# Mutating a minibinder against a Flavobacteriaceae DUF4878 protein

The starting design is a helical minibinder of 68 residues that lies against a helix and a neighboring loop of its target, a DUF4878 domain-containing protein from Flavobacteriaceae.

Starting design: DEAEKAAKSLRKVLKMIEEDGDPSIFAARSAKFLFNLVAEKSKDPEFVKEIEKEFEKKTPGLEEYFDQ

Target: MKRLLIIGMLTFLLACSESPKTPVETSQIVVESFYQRKNSKLKEYTTPGLYNSYMAVQEQMTNGKNGSSNFQLVKDTVYTDTAWVKFTSAYADRPETFKLIKQNGKWKVTETGLRERSPL

Predicted starting complex, target first:
Amino acid sequence: MKRLLIIGMLTFLLACSESPKTPVETSQIVVESFYQRKNSKLKEYTTPGLYNSYMAVQEQMTNGKNGSSNFQLVKDTVYTDTAWVKFTSAYADRPETFKLIKQNGKWKVTETGLRERSPL
Amino acid sequence: DEAEKAAKSLRKVLKMIEEDGDPSIFAARSAKFLFNLVAEKSKDPEFVKEIEKEFEKKTPGLEEYFDQ
């Protein structure tokens, strides 16, 4: 009885501490990390291709001293392995739409092709 | 120096566009933004003309995505 209770409590605590980020949460992390130049976190939540594109322009597009994101969800849709998130933030005058893909159980922001149409 | 930094960033993006047969919307908009920044920051009109030729050569058919 004591051994089962200890194992059960430990398993419960581990499961609670490892909840994956949602597509919306991931989008907020990425937009904040890009403008605040928190690049370890940016790399963690983007595909390698998008991360390389962000690194090519970040110095020119940001100053690292941006304030609070004031992130606000507008719309989202989540499929099995793809998601789309439209949001506003303090960093831009217009809403922005991210495409996300799921890789190994983790959502990452990825590039949108020129011919891709957001469902939002 | 600012114009040269912007041109260096632009060339990185143009290389990515050239290597990716199906470039992204972000890459297309970034290239336009960086070209405009070169034109804004440079005091050398011949440098701007050189960068403009390279920009136009490497972004055929992307013009409709530049202003969004």
């Amino acid at each position: 009885m004591k051994r089962l209770l200890i194992i059960g409590m430990l398993t419960f605590l581990l499961a609670c501490s490892e909840s994956p980020k949602t597509p919306v949460e991931t989008s907020q992390i990425v937009v904040e990390s890009f403008y605040q130049r928190k690049n370890s976190k940016l790399k963690e939540y983007t595909t390698p291709g998008l991360y390389n594109s962000y690194m090519a322009v970040q110095e020119q597009m940001t100053n690292g001293k941006n304030g609070s994101s004031n992130f606000q969800l507008v719309k989202d849709t989540v499929y099995t392995d793809t998601a789309w998130v439209k949001f506003t933030s303090a960093y831009a005058d217009r809403p922005e739409t991210f495409k996300l893909i799921k890789q190994n159980g983790k959502w990452k922001v990825t590039e949108t092709g020129l011919r891709e149409r957001s469902p939002l | 120096d600012e114009a040269e930094k912007a041109a260096k960033s632009l060339r990185k993006v143009l290389k990515m566009i050239e290597e990716d047969g199906d470039p992204s919307i972000f890459a297309a908009r970034s290239a336009k933004f960086l070209f405009n920044l070169v034109a804004e920051k440079s005091k050398d009109p011949e440098f701007v003309k050189e960068i403009e030729k390279e920009f136009e050569k490497k972004t055929p058919g992307l013009e409709e995505y530049f202003d969004q």

Along the target helix, binder M16 meets N52, S53 and A56, binder F26 meets S53, Y54 and V57, and binder F33 and L34 meet M61 and Q60, respectively. At the loop, binder I25 forms a backbone hydrogen bond with target T112, binder S24 touches target E111, and binder P23 and Y65 rest on target L114.

All structures and effects here come from comparing computer predictions, and none is measured. Each mutant is made from the template, the best design so far.

1. What does F26L do? Result: The mutant is predicted to bind far worse. The binder's aromatic ring lies against target S53, Y54 and V57, and with leucine no reliable binding position emerges. The smaller side chain probably cannot cover the same surface.

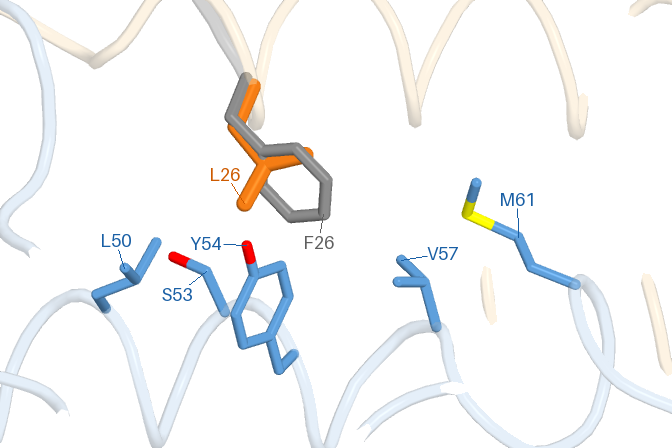
F26L beside target S53, Y54 and V57, with the old side chain gray, the new one orange and target residues blue. Throughout, dashed lines are the polar contacts of just the one model drawn; the description keeps to bonds found in a majority of the models.

2. How do M16Y, F26M and F33M fare together? Result: They are computed to be very unfavorable. Three binder side chains that cover the target helix between N52 and M61 change shape, and the binder's placement becomes uncertain. Losing the F26 ring is again a suspect, but is not isolated here.

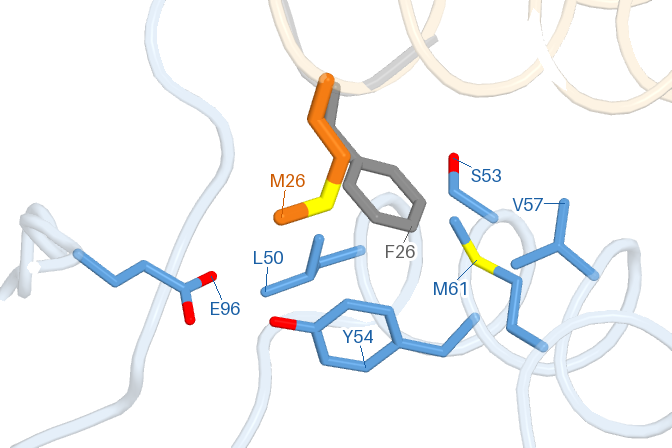
F26M laid onto the template's pose, near target Y54, V57 and M61.

3. What follows from V13E with L34Y? Result: The pair is predicted to be very harmful. In the template, binder V13 grazes target A56 and V57, and binder L34 leans on target Q60; the mutant has no dependable pose. A charge beside nonpolar residues or a bulkier ring could be responsible.

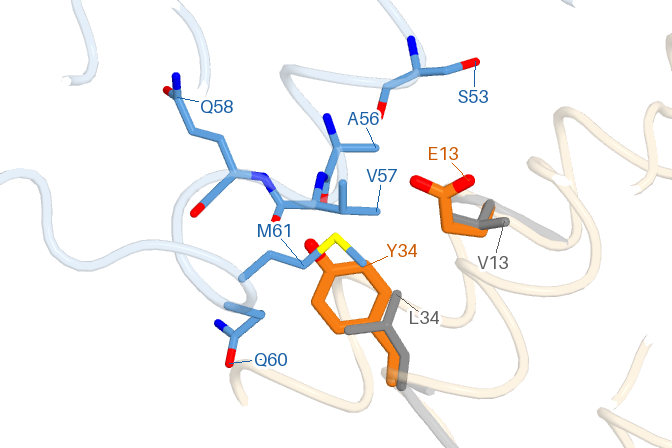
V13E and L34Y overlaid on the template's pose, with target A56, V57 and Q60.

4. Does I25L matter? Result: It is predicted to be helpful, and the mutant becomes the template. Leucine keeps the backbone hydrogen bond to target T112 and the contact with L114, but loses the contact with G113. These contacts do not explain the gain.

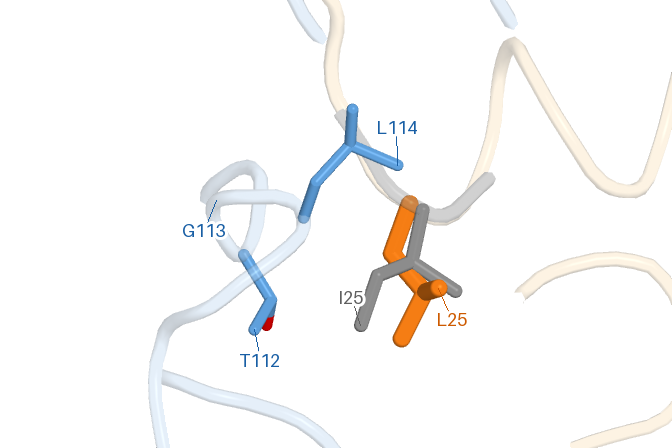
I25L beside target T112, G113 and L114.

5. What is the effect of S30A? Result: Much worse binding is predicted. Serine and alanine both brush target V57 and M61. Elsewhere, binder M16 loses target A56, while binder P23 and S24 gain hydrogen bonds to target L114 and E111. The cause is unclear, but extra hydrogen bonds evidently do not guarantee improvement.

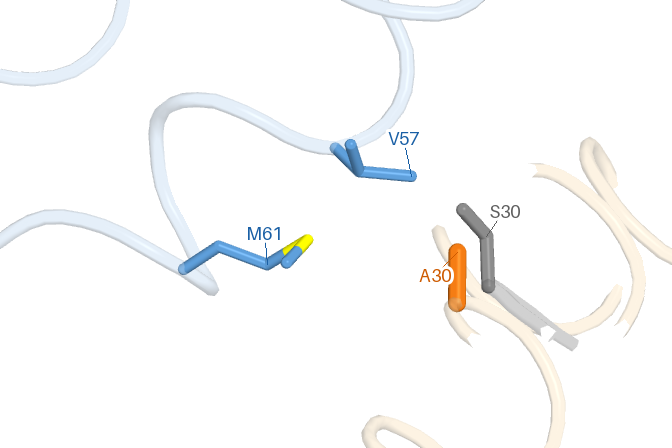
S30A beside target V57 and M61.

6. What about L25I with L34Y? Result: The combination is computed to be very unfavorable. The binder's contacts with target T112, L114 and Q60 give way to an uncertain placement. Since the starting design accommodates isoleucine, tyrosine beside target Q60 is the likelier cause.

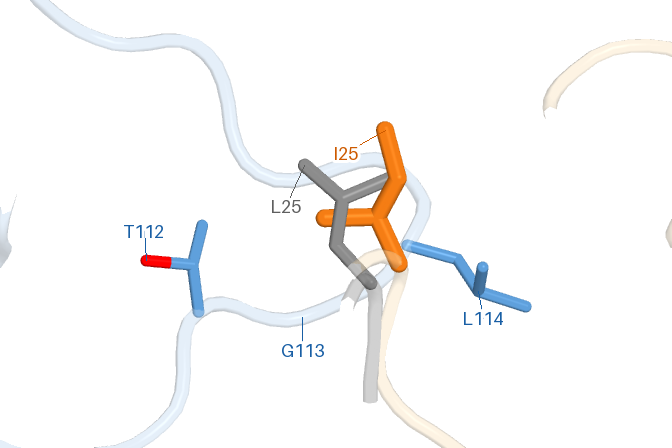
L25I laid onto the template's pose, by target T112, G113 and L114.

7. How do D1S and A27N affect the design? Result: The mutant is predicted to bind better, and both mutations enter the template. Binder N27 donates or accepts a hydrogen bond at target S53, where alanine has no lasting contact. Binder S9 also gains a hydrogen bond to the backbone of target A56, as binder M16 leaves that residue. Position 1 stays off the interface, so the new amide is the more plausible contributor, though it is not tested alone.

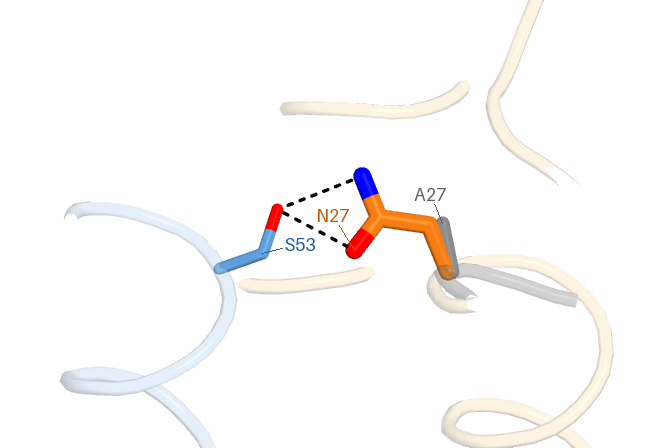
A27N beside target S53.

8. What happens with D22E and N27S? Result: Together they are predicted to be very harmful, leaving no trustworthy pose. Binder D22 only skims target L114, whereas binder N27 hydrogen-bonds to target S53. Serine may be too short to keep that bond, although the two effects are not separated.

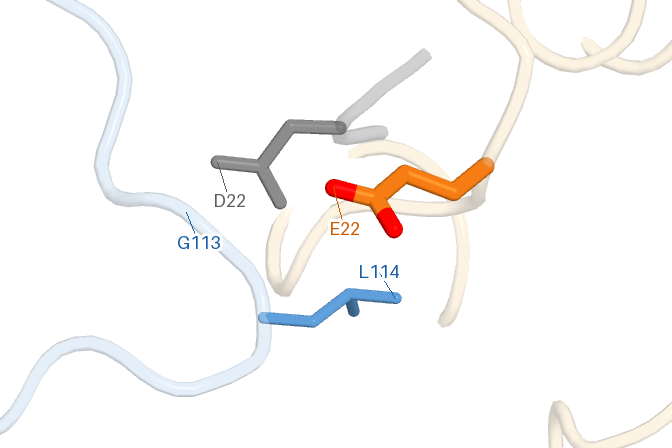
D22E overlaid on the template's pose, near target G113 and L114.

9. Do F47E and P60R make a difference? Result: They are predicted to be harmless, with no gain, so the template stays. Neither binder position, one in the third helix and one in a loop, holds a target contact before or after.

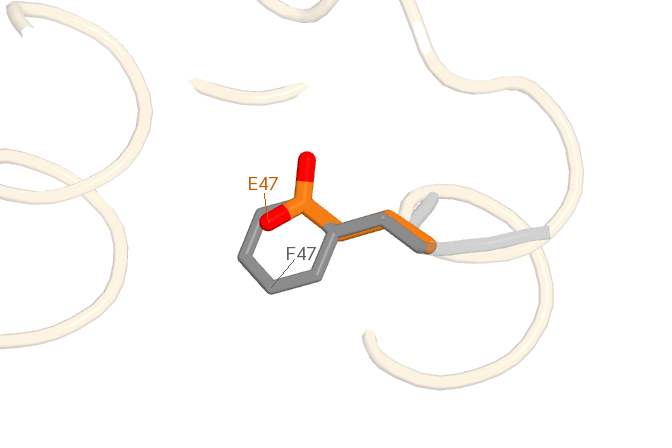
F47E, with no target residue close enough to draw.

10. What do D22Y, F26T and Y65V do? Result: Predicted binding is far worse, and the binder cannot be placed reliably. In the template, binder D22 grazes target L114, binder F26 covers the target helix, and binder Y65 touches target L114 and hydrogen-bonds to R115. Trading two rings for short, branched side chains probably strips contact from both helix and loop.

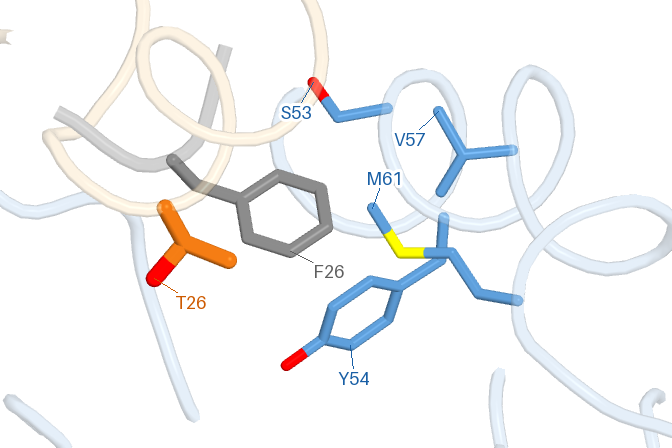
F26T laid onto the template's pose, with target S53, Y54, V57 and M61.

11. How does S24E fare? Result: This mutation is computed to be very unfavorable. The binder's small serine sits against target E111, and with glutamate no clear pose is found. Repulsion between like charges, crowding, or both could account for it.

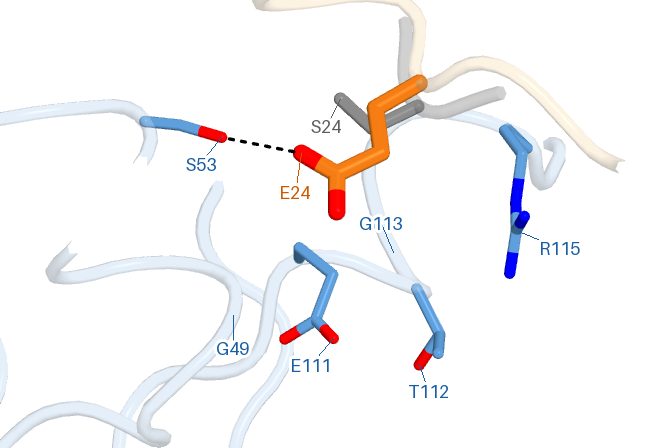
S24E near target S53, E111, T112 and R115.

12. What comes of K5G, K43D and K49E? Result: The set is predicted to be helpful and is carried into the template. Binder K5 gives up a salt bridge with target E59, leaving a glycine that just reaches target Q60. The other two positions have no lasting target contact either way. The binder becomes more negative, but the contacts offer no explanation, and no one mutation can be credited.

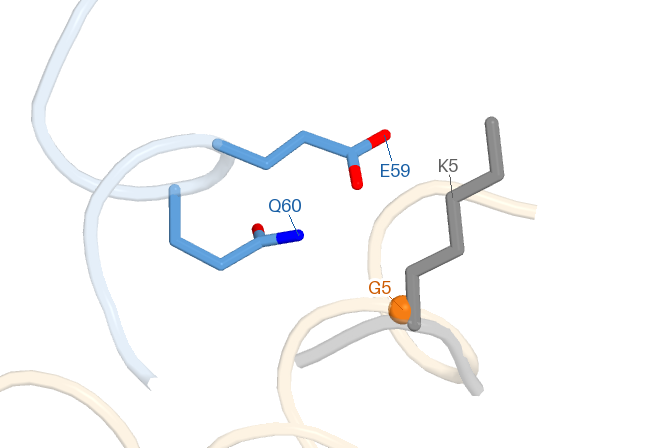
K5G beside target E59 and Q60.

13. What does D22E do alone? Result: It is predicted to be harmless, and the template is unchanged. Neither acidic side chain engages the target here. This points toward N27S as the trouble in mutant 8, although that template differs.

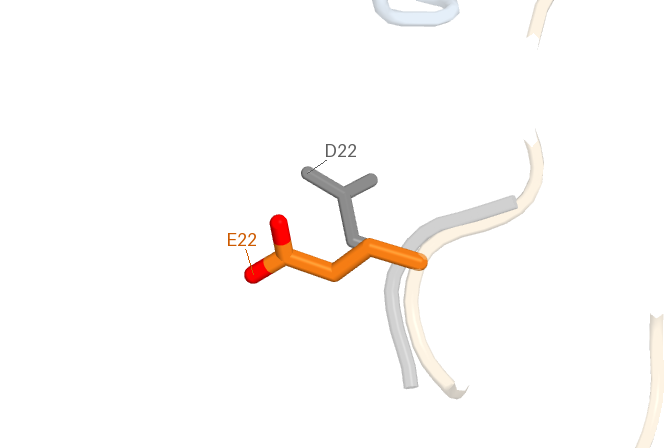
D22E, with no target residue within drawing range.

14. How do S30Y, L34Q and Y65Q turn out? Result: The mutant is predicted to bind far worse and has no dependable pose. A large ring replaces the binder serine near target V57 and M61, while polar glutamines replace the side chains resting on target Q60 and L114. Crowding and lost nonpolar contact are both plausible.

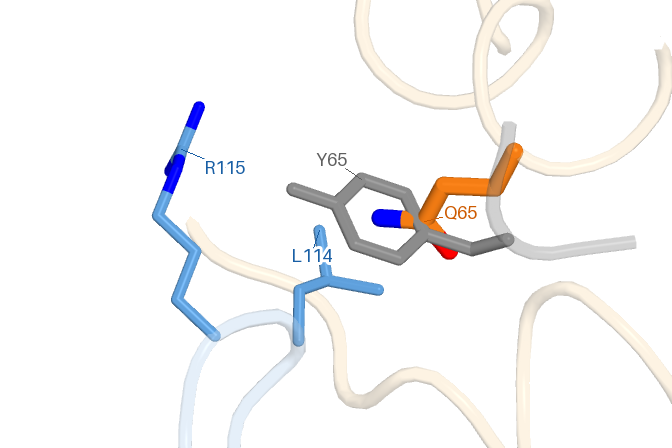
Y65Q overlaid on the template's pose, by target L114 and R115.

15. And S24M, L34H and Y65W? Result: These are computed to be very unfavorable. The binder residues touching target E111, Q60 and L114 all change, and the placement becomes doubtful. Methionine, like glutamate, may be too long for binder position 24, but either other mutation could be to blame.

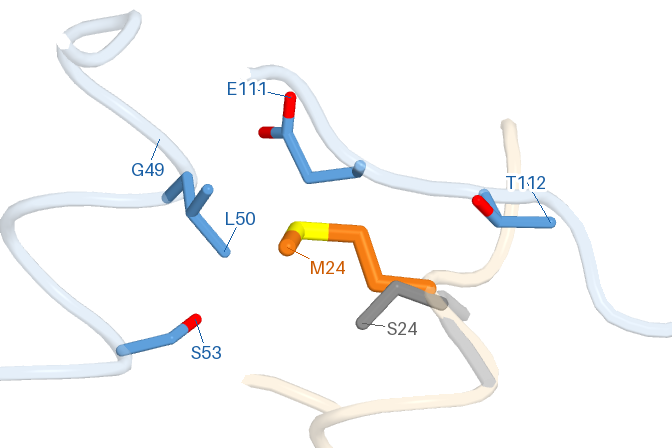
S24M laid onto the template's pose, near target S53, E111 and T112.

16. What if G5K, L25I and N27A restore three starting residues? Result: The reversal is predicted to be very harmful. Binder position 27 loses its hydrogen bond to target S53, and binder K5 only brushes target E59 and Q60. Binder I25 keeps the bond to target T112 and adds contact with G113 and L114, while binder M16 replaces K12 against target A56. The lost hydrogen bond is a reasonable but unproven cause.

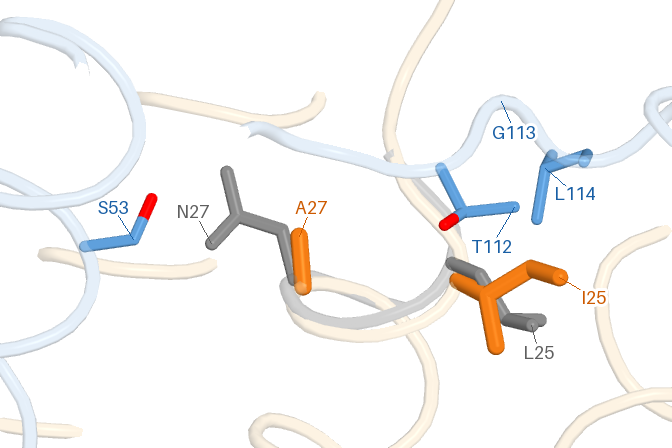
L25I and N27A with target S53, T112, G113 and L114.

17. What does L25I do by itself? Result: It is computed to be neutral, so the template keeps leucine. The backbone hydrogen bond to target T112 persists, and isoleucine also rests against that residue. Leucine's earlier advantage thus seems to depend on context, and the loss in mutant 16 more likely involves N27A or G5K.

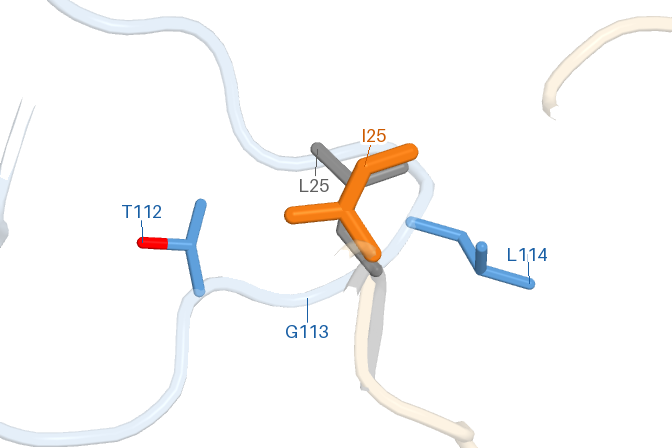
L25I next to target T112, G113 and L114.

The best design is mutant 12, which carries D1S, K5G, I25L, A27N, K43D and K49E. It is predicted to bind far better than the starting design, with a confidently modelled interface.

Final design: SEAEGAAKSLRKVLKMIEEDGDPSLFNARSAKFLFNLVAEKSDDPEFVEEIEKEFEKKTPGLEEYFDQ

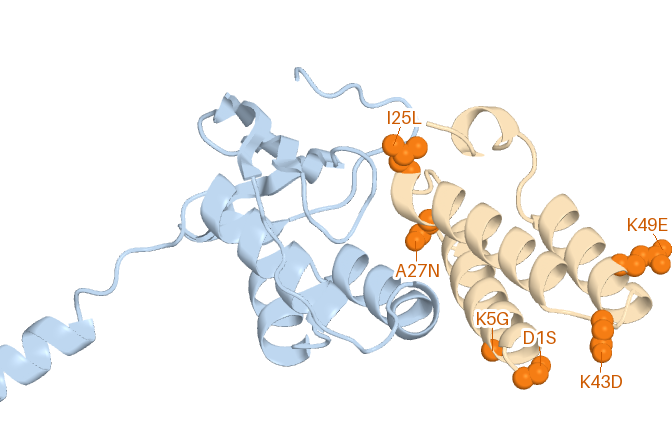
The whole final complex, with the target pale blue, the binder pale orange and side chains that differ from the start as orange spheres.

Against the target helix, the predictions favor a binder with phenylalanine at position 26, covering target S53, Y54 and V57, and serine at 30. With less certainty, since these positions change only in combinations, they favor asparagine at 27 to hydrogen-bond with target S53, and nonpolar M16, F33 and L34 on the binder. Binder S9 and K12 add contacts at target A56.

At the target loop, they favor a small serine at binder position 24, leucine or isoleucine at 25 with its backbone bonded to target T112, and retention of binder P23 and Y65 against target L114. They argue against leucine at binder position 26, alanine at 30 and glutamate at 24, and against every tested combination that replaces binder F26, N27, L34 or Y65.